Q: In carrier proteins, one conserved serine holds the phosphopantetheine arm that carries the cargo, and here that serine lies within the surface a designed minibinder covers. What surrounds it, and which side chains does that surface accept? The target is the carrier domain-containing protein from a Flavobacteriales bacterium, possibly one domain of it. Both the structures and the verdicts below come from computation; no affinity has been measured.
Target sequence: MSLNEVTLRERVRAALAPRLAEMGLTQADVGDGMSLTQSGVLDSFALMELIGGLEQALGVELDFEAIEPERITTVKGLASAFAQALAA
Starting binder sequence: SEEEEEDREILIAIIAAARRTAKRFEREGSPYAERVREIEEAFKERYERGDIRVTDREIARIATERISDLDVLFEVAGEIRRAIREVRERHRQ

Backbone model:
């Protein structure tokens, strides 16, 4: 795992923090490979908001047509997707 | 103003993108064609009311209220996002 992805996972987790707080959860409750949608942490609206916020903060847009949505429902998958977008 | 003109162009682009996507879904026999038509109509109603500034949050709300399948949602949102990007690029130049 590159240093860029480590930083990006931290960014994703920071973006999740308000939602986790609303649910009474902590970062320890969310594994890097845990599905954020299947677990109920995010619905589709919250996922779209999370992505949009990360895009704005990082100055890049994900290509929704090129990404399988199932890949980006985890902390790990989101970090990887943004790492790839930033490298391009 | 230029900002107001850009907001208007963005809303028109959203409507056009939703319409194009709905027509493509109809041709393909997609069960989501009507849902995309509802998205188009929601934005048309905003335009007719003169409520032309649309935030990314509102776009996400309108789309996700009508489409829960992530594959379809990302396809439709992708079309809309591309249309918005093209307008913004024109106004930066």
């Amino acid at each position: 795992m590159s240093l860029n992805e480590v930083t990006l996972r931290e960014r994703v987790r920071a973006a999740l923090a308000p939602r986790l707080a609303e649910m009474g959860l902590t970062q320890a409750d969310v594994g890097d490979g845990m599905s954020l949608t299947q677990s109920g942490v995010l619905d589709s609206f919250a996922l779209m908001e999370l992505i949009g916020g990360l895009e704005q903060a990082l100055g890049v847009e994900l290509d929704f047509e090129a990404i399988e949505p199932e890949r980006i429902t985890t902390v790990k998958g989101l970090a990887s997707a943004f790492a790839q977008a930033l490298a391009a | 103003s230029e900002e107001e003109e850009e907001d208007r162009e963005i809303l028109i682009a959203i409507i056009a993108a939703a319409r194009r996507t709905a027509k493509r879904f109809e041709r393909e026999g997609s069960p989501y064609a009507e849902r995309v038509r509802e998205i188009e109509e929601a934005f048309k109603e905003r335009y007719e009311r003169g409520d032309i500034r649309v935030t990314d949050r509102e776009i996400a709300r309108i789309a996700t209220e009508r489409i829960s399948d992530l594959d379809v949602l990302f396809e439709v949102a992708g079309e809309i996002r591309r249309a918005i990007r093209e307008v913004r690029e024109r106004h930066r130049q």

A: The serine is the target's Ser44. Beside it lies a greasy patch, with Phe45, Leu47 and Met48 on one side and Phe64, Pro69 and Ile72 on the other. Around the patch sit acidic residues: Glu49, Glu55, Glu61 and Glu65. The binder covers this with two helices. Helix 3 offers Arg57, Ala60, Arg61 and Thr64 to the Phe45 side, while helix 4 brings Leu73, Phe74, Ala77 and a row of arginines. The starting design is the first lead, and each mutant is compared with the current lead.

Q: Take binder position 70, near the start of helix 4. What does L70E do?

A: Predicted binding is strongly reduced, so the lead stays. Leu70 makes only slight contact with the target's Ser44, Leu47, Pro69 and Thr73. With Glu70 the model finds no placement it trusts, so no new contacts can be read. A likely reason is that a charged side chain is poorly suited to the greasy ground around Leu47 and Pro69.

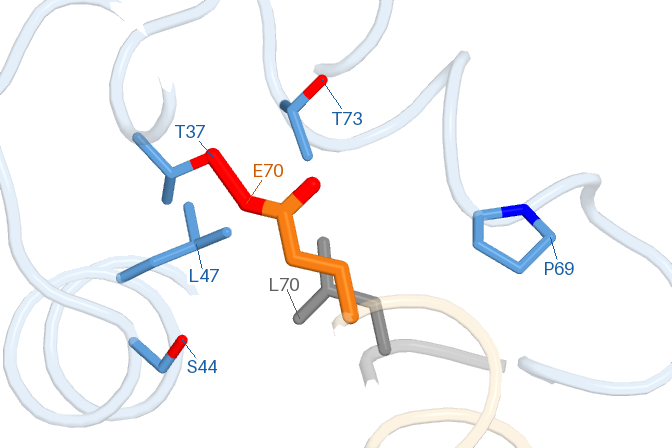
Close-up of L70E, with the old side chain in gray, the new one in orange, and the target's Thr37, Ser44, Leu47, Pro69 and Thr73 in blue. Each close-up shows one of several predicted models, with close polar atoms joined by dashes; some don't hold up in repeat predictions, and the text doesn't count them.

Q: Further along helix 4, R81V swaps a long, charged side chain for a short, greasy one. How does that mutant fare?

A: It is computed to be highly unfavorable, and the lead is kept. Arg81 forms a salt bridge with the target's Glu55 and also lies against Phe64. The Val81 mutant has no reliable predicted pose. Valine cannot pair with Glu55, and that lost charge pairing probably matters.

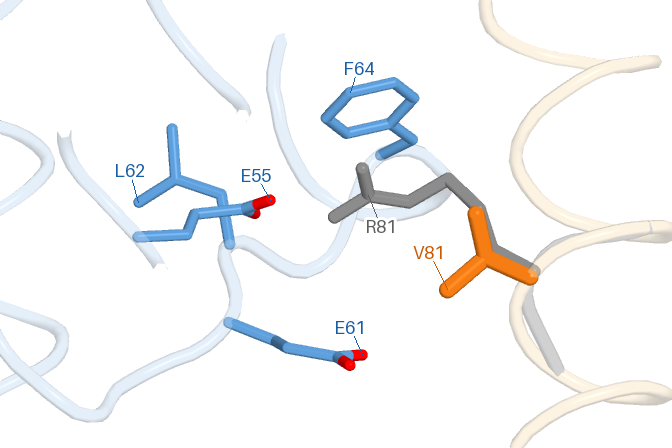
R81V laid onto the earlier design's pose, near the target's Glu55, Glu61, Leu62 and Phe64.

Q: On helix 3, R57K keeps the positive charge but changes the group that carries it. What follows?

A: Predicted binding is essentially unchanged, and the lead stays as it is. Arg57 packs against the target's Phe45 and Glu49 and forms a salt bridge with Glu49. Lys57 does all of this too. The simplest reading is that a long, positive side chain is enough here.

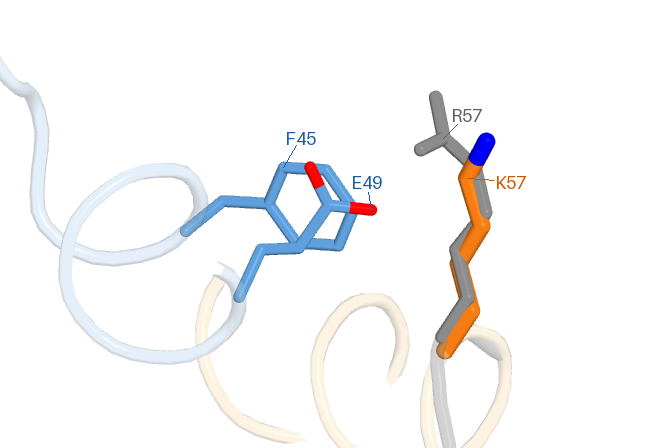
Close-up of R57K beside the target's Phe45 and Glu49.

Q: Back at position 70, L70I changes only the shape of a greasy side chain. Does the model notice?

A: It does: the change is predicted to weaken binding, and it is not carried forward. Ile70 packs against the target's Pro69, where Leu70 made only slight contacts. Elsewhere, the binder's Phe74 gains packing on Leu47 and Arg81 gains a salt bridge with Glu61. These are gains on paper, so the contacts do not explain the result.

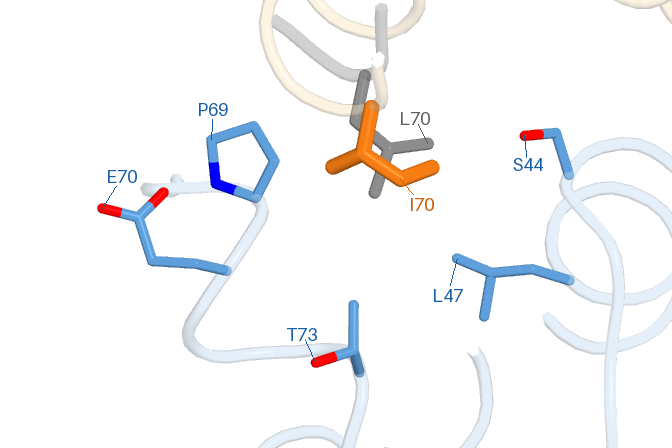
Close-up of L70I with the target's Ser44, Leu47, Pro69, Glu70 and Thr73.

Q: F74Y adds one hydroxyl to an aromatic ring in the middle of helix 4's contact face. What is the prediction?

A: Binding is predicted to weaken greatly, so Phe74 remains. It packs on the target's Met48, Phe64, Pro69 and Ile72, an almost wholly greasy set. The Tyr74 mutant yields no dependable pose. The added polar group may be costly among such neighbors.

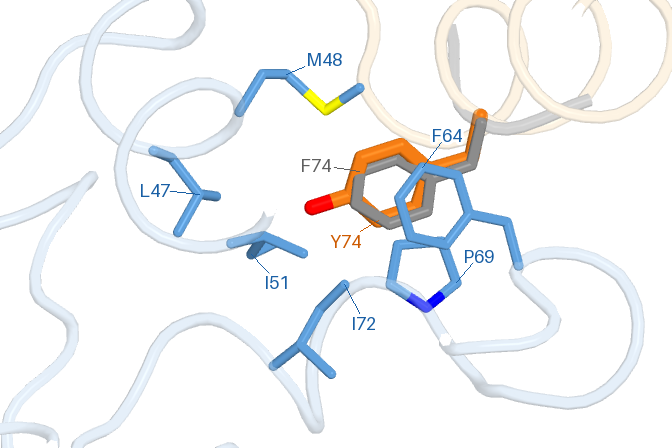
Close-up of F74Y with the target's Leu47, Met48, Ile51, Phe64, Pro69 and Ile72.

Q: Next door, L73S trades a greasy side chain for a small polar one. What happens?

A: This change is computed to be strongly unfavorable, and the lead does not move. Leu73 rests on the target's Met48. With Ser73 the model no longer settles on a credible arrangement. Serine has far less greasy surface to offer a methionine, which fits the loss.

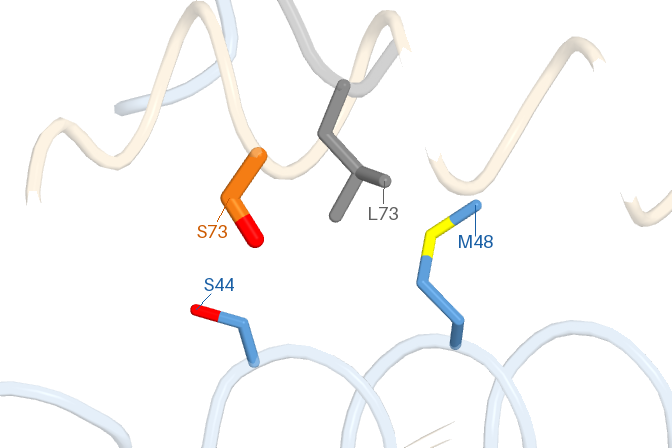
Close-up of L73S beside the target's Ser44 and Met48.

Q: At position 74 again, F74Q removes the ring and puts in an amide. How does it compare with the current lead?

A: Much worse, by prediction, and it is set aside. Phe74's packing on the target's Met48, Phe64, Pro69 and Ile72 has no readable replacement, because the Gln74 mutant has no trustworthy pose. A polar amide is probably a poor substitute for a greasy ring here.

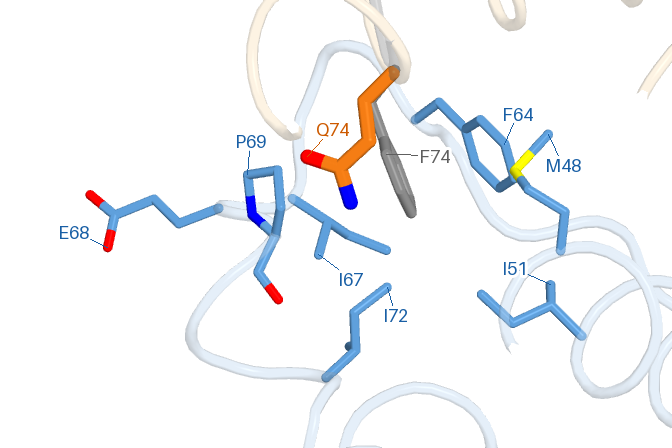
F74Q laid onto the earlier design's pose, with the target's Met48, Ile51, Phe64, Ile67, Glu68, Pro69 and Ile72.

Q: E79P places a proline in helix 4, where proline is usually an awkward guest. What does the model make of it?

A: Predicted binding is improved, and this mutant becomes the current lead. Glu79 sits close to the target's Glu65, two negative charges near each other. Pro79 packs against Glu65 instead. Relief from that repulsion is a plausible cause.

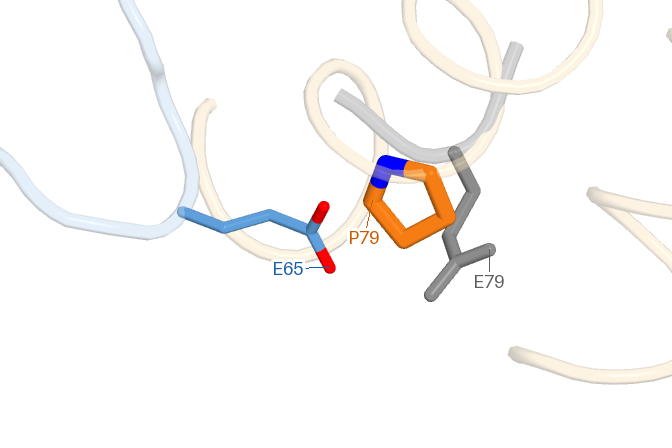
Close-up of E79P beside the target's Glu65.

Q: Starting from the Pro79 lead, one mutant carries two changes on helix 4, A77I and R81L. What is the outcome?

A: The pair is predicted to weaken binding, so neither change is kept. Ile77 packs on the target's Met48 as well as Phe64, where Ala77 touched Phe64 alone. Leu81 keeps the packing on Phe64 but loses Arg81's salt bridge with Glu55 and its side chain's hydrogen bond to the backbone of Leu62. Those polar losses may outweigh the extra greasy contact, though the pair does not show which change is responsible.

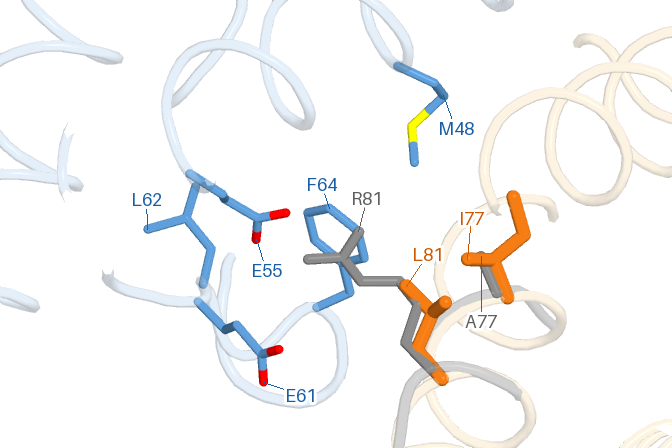
Close-up of A77I and R81L with the target's Met48, Glu55, Glu61, Leu62 and Phe64.

Q: D56W, on helix 3, replaces a small acidic side chain with the largest aromatic one. Where does that lead?

A: To a large predicted improvement, and Trp56 joins Pro79 in the current lead. Asp56 has no lasting contact with the target. Trp56 packs on the target's Met48 and Phe64, and its side chain hydrogen-bonds to the backbone of Met48. A broad aromatic surface suits these greasy neighbors, which likely accounts for much of the gain.

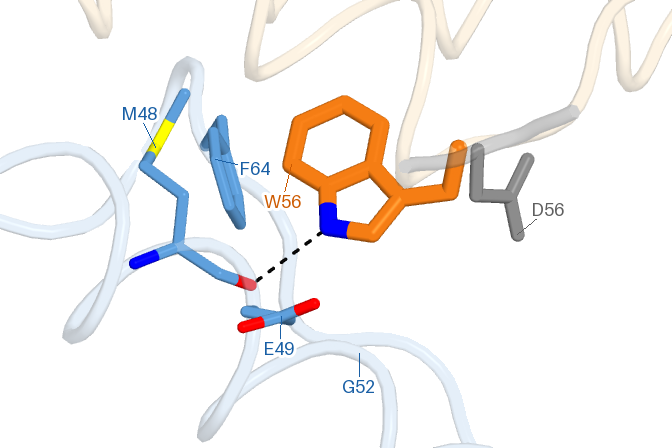
Close-up of D56W with the target's Met48, Glu49, Gly52 and Phe64.

Q: With Trp56 in place, F74Y can be asked again. What is the answer in this setting?

A: Predicted binding is reduced, and Phe74 stays. In this lead Phe74 packs on the target's Phe64, Pro69 and Ile72. Tyr74 keeps those contacts, adds packing on the target's Ile67 and Glu68, and hydrogen-bonds to the backbone of Ile67. Meanwhile, the binder's Pro79 loses its packing on Glu65. That loss may contribute, but the contact list alone does not account for the drop.

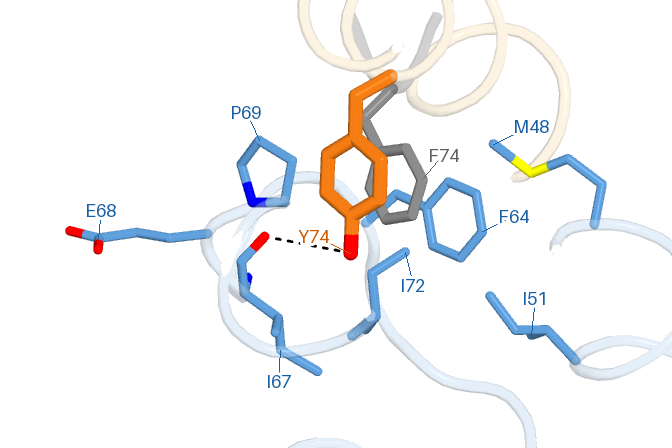
Close-up of F74Y in the Trp56 design, with the target's Met48, Ile51, Phe64, Ile67, Glu68, Pro69 and Ile72.

Q: Another double mutant removes two arginines: R61I on helix 3 and R81N on helix 4. How does it do?

A: It is computed to be far less favorable than the current lead, which stands. Ile61 still packs on the target's Phe45, as Arg61 does. Asn81 has only passing contact with Glu55 and Leu62, in place of Arg81's salt bridge with Glu55 and packing on Phe64. The lost charge pair is the more visible damage, but the two changes are not separated.

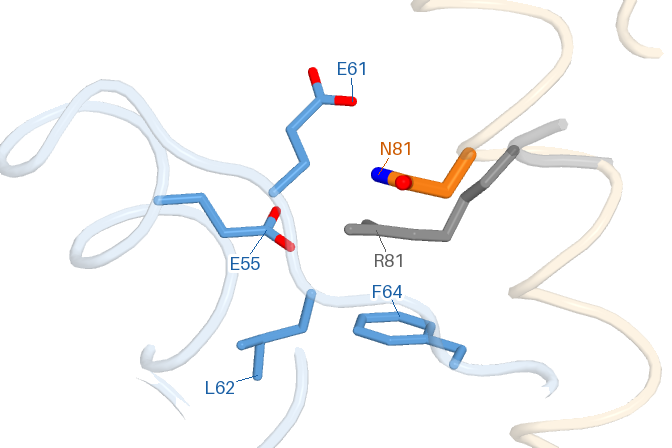
Close-up of R81N from the double mutant, with the target's Glu55, Glu61, Leu62 and Phe64.

Q: What of F74L together with H91F, the second lying near the end of helix 4?

A: The pair is predicted to strengthen binding, and both changes enter the current lead. Leu74 packs on the same three target residues as Phe74 did: Phe64, Pro69 and Ile72. The binder's Leu70 also gains packing on Ile72. Neither His91 nor Phe91 has a steady contact with the target. The Leu70 gain may help, but the share due to each change is unknown.

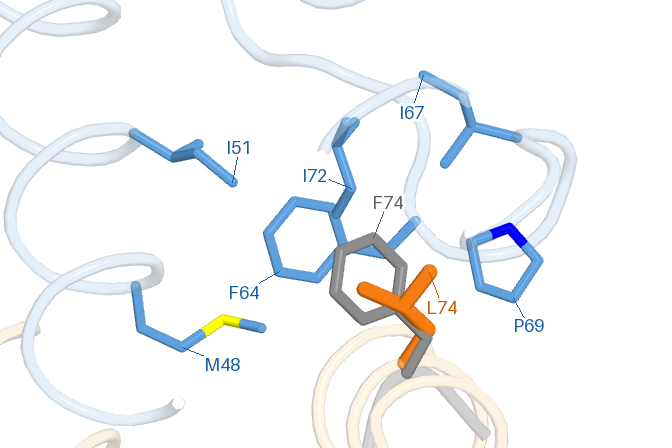
Close-up of F74L with the target's Met48, Ile51, Phe64, Ile67, Pro69 and Ile72.

Q: Does R57K read any differently against this newer lead?

A: No, predicted binding is again about level, and Arg57 is retained. Arg57 packs on the target's Phe45 and forms a salt bridge with Glu49. Lys57 does the same and also packs on Glu49. As before, the shared positive charge probably explains why the two are so close.

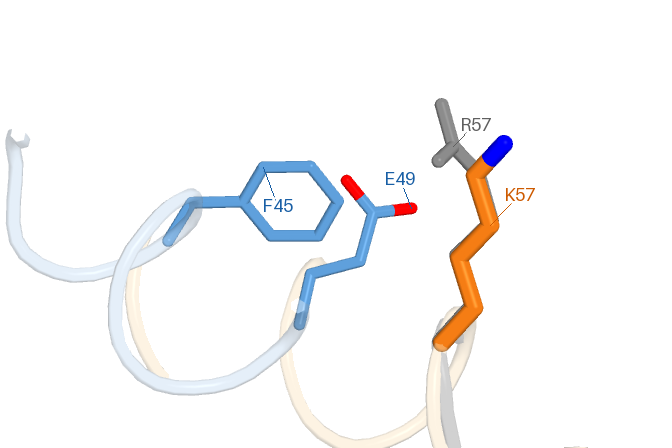
Close-up of R57K in the Leu74 design, beside the target's Phe45 and Glu49.

Q: W56F keeps an aromatic ring at position 56 but makes it smaller. What does the model say?

A: The change is computed to be unfavorable, and Trp56 stays. Phe56 still packs on the target's Met48 and Phe64, and it adds Gly52. What disappears is the hydrogen bond from the side chain to the backbone of Met48. Phenylalanine has no polar group to make one, which is a reasonable explanation for the drop.

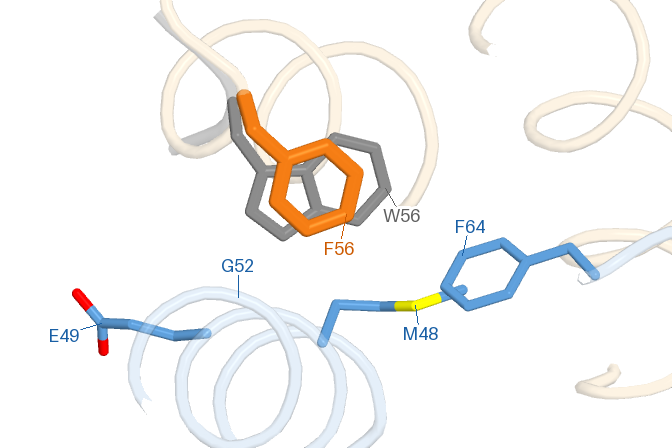
Close-up of W56F with the target's Met48, Glu49, Gly52 and Phe64.

Q: Position 74 now holds leucine. What does L74Y do there?

A: Binding is predicted to weaken sharply, so Leu74 is kept. Tyr74 packs on the target's Phe64, Pro69 and Ile72, as Leu74 does, and reaches Met48 too. However, the binder's Leu70 loses its packing on Pro69 and Ile72. The bulkier, more polar side chain may disturb its neighbor's fit.

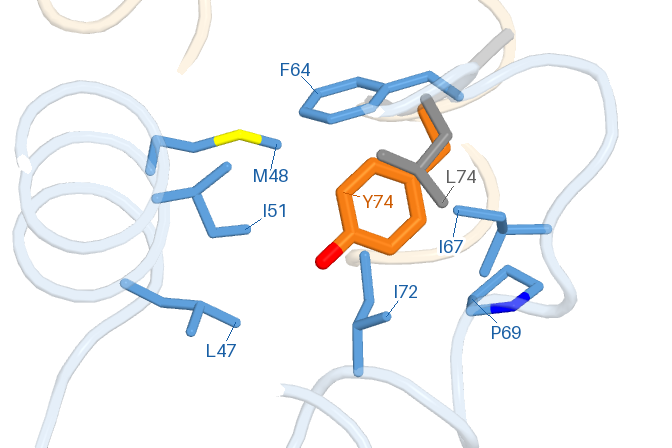
Close-up of L74Y with the target's Leu47, Met48, Ile51, Phe64, Ile67, Pro69 and Ile72.

Q: One more double mutant pairs S68E, in the loop before helix 4, with R85E, on that helix. How does it fare?

A: Predicted binding is reduced, and neither change is adopted. The backbone of the binder's Ser68 hydrogen-bonds to the target's Ser44, while Glu68 makes only slight contact there. Arg85's salt bridge with Glu61 gives way to two like charges. The binder's Arg81 gains a salt bridge with Glu61 but loses its hydrogen bond to the backbone of Leu62. Repulsion at Glu61 is a likely part of the cost, though the changes were made together.

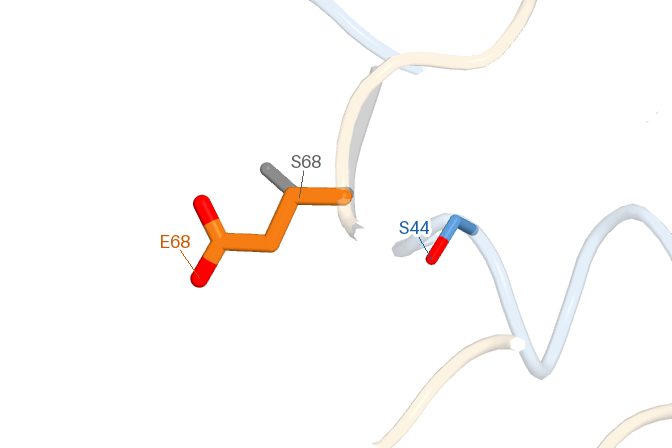
Close-up of S68E from the double mutant, beside the target's Ser44.

Q: Which design stands best overall, and how does it differ from the start?

A: The best is the lead carrying D56W, F74L, E79P and H91F. Its predicted binding is strongly improved over the starting design, and its modelled interface is confident.
Final binder sequence: SEEEEEDREILIAIIAAARRTAKRFEREGSPYAERVREIEEAFKERYERGDIRVTWREIARIATERISDLDVLLEVAGPIRRAIREVRERFRQ

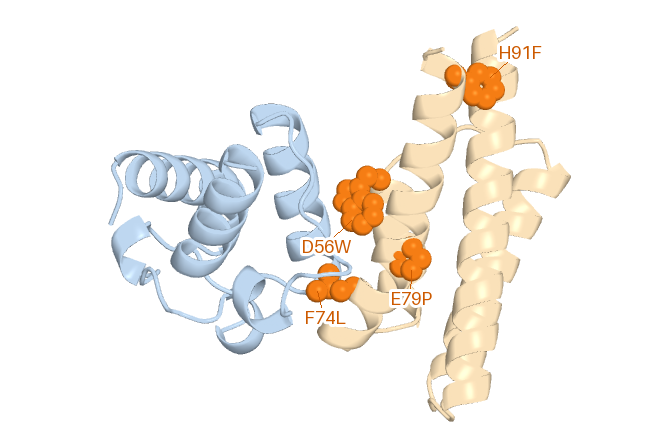
The whole final complex, with the target in pale blue, the binder in pale orange, and the side chains that differ from the start as orange spheres.

Q: What, then, does this target want from a binder?

A: The predictions favor a greasy center edged with positive charge. On helix 3, position 56 does best with tryptophan, which covers Met48 and Phe64 and hydrogen-bonds to Met48's backbone; phenylalanine is predicted to be weaker. Position 57 needs a long, positive side chain for Glu49, and arginine and lysine serve about equally.

On helix 4, positions 70, 73 and 74 call for greasy side chains. Leucine is favored at 70, where isoleucine is weaker and glutamate much worse. Leucine also holds at 73, where serine is the only alternative tried. At 74, tyrosine lowers the prediction in every setting tested, and glutamine does badly too. Leucine there came with H91F, so its advantage over phenylalanine is not proven.

Arginine is favored at 81, facing Glu55 and Phe64. Valine alone is much worse, and leucine and asparagine both appear in weaker double mutants. Arg82 and Arg85 answer Glu65 and Glu61; position 82 was never varied, and 85 only alongside 68. At 79, proline is preferred to glutamate beside Glu65.

The main things to avoid are negative charges facing the target's glutamates and polar groups pushed into the patch formed by Met48, Phe64, Pro69 and Ile72. Extra contacts alone are a poor guide: several mutants gain some and are still predicted to bind less well.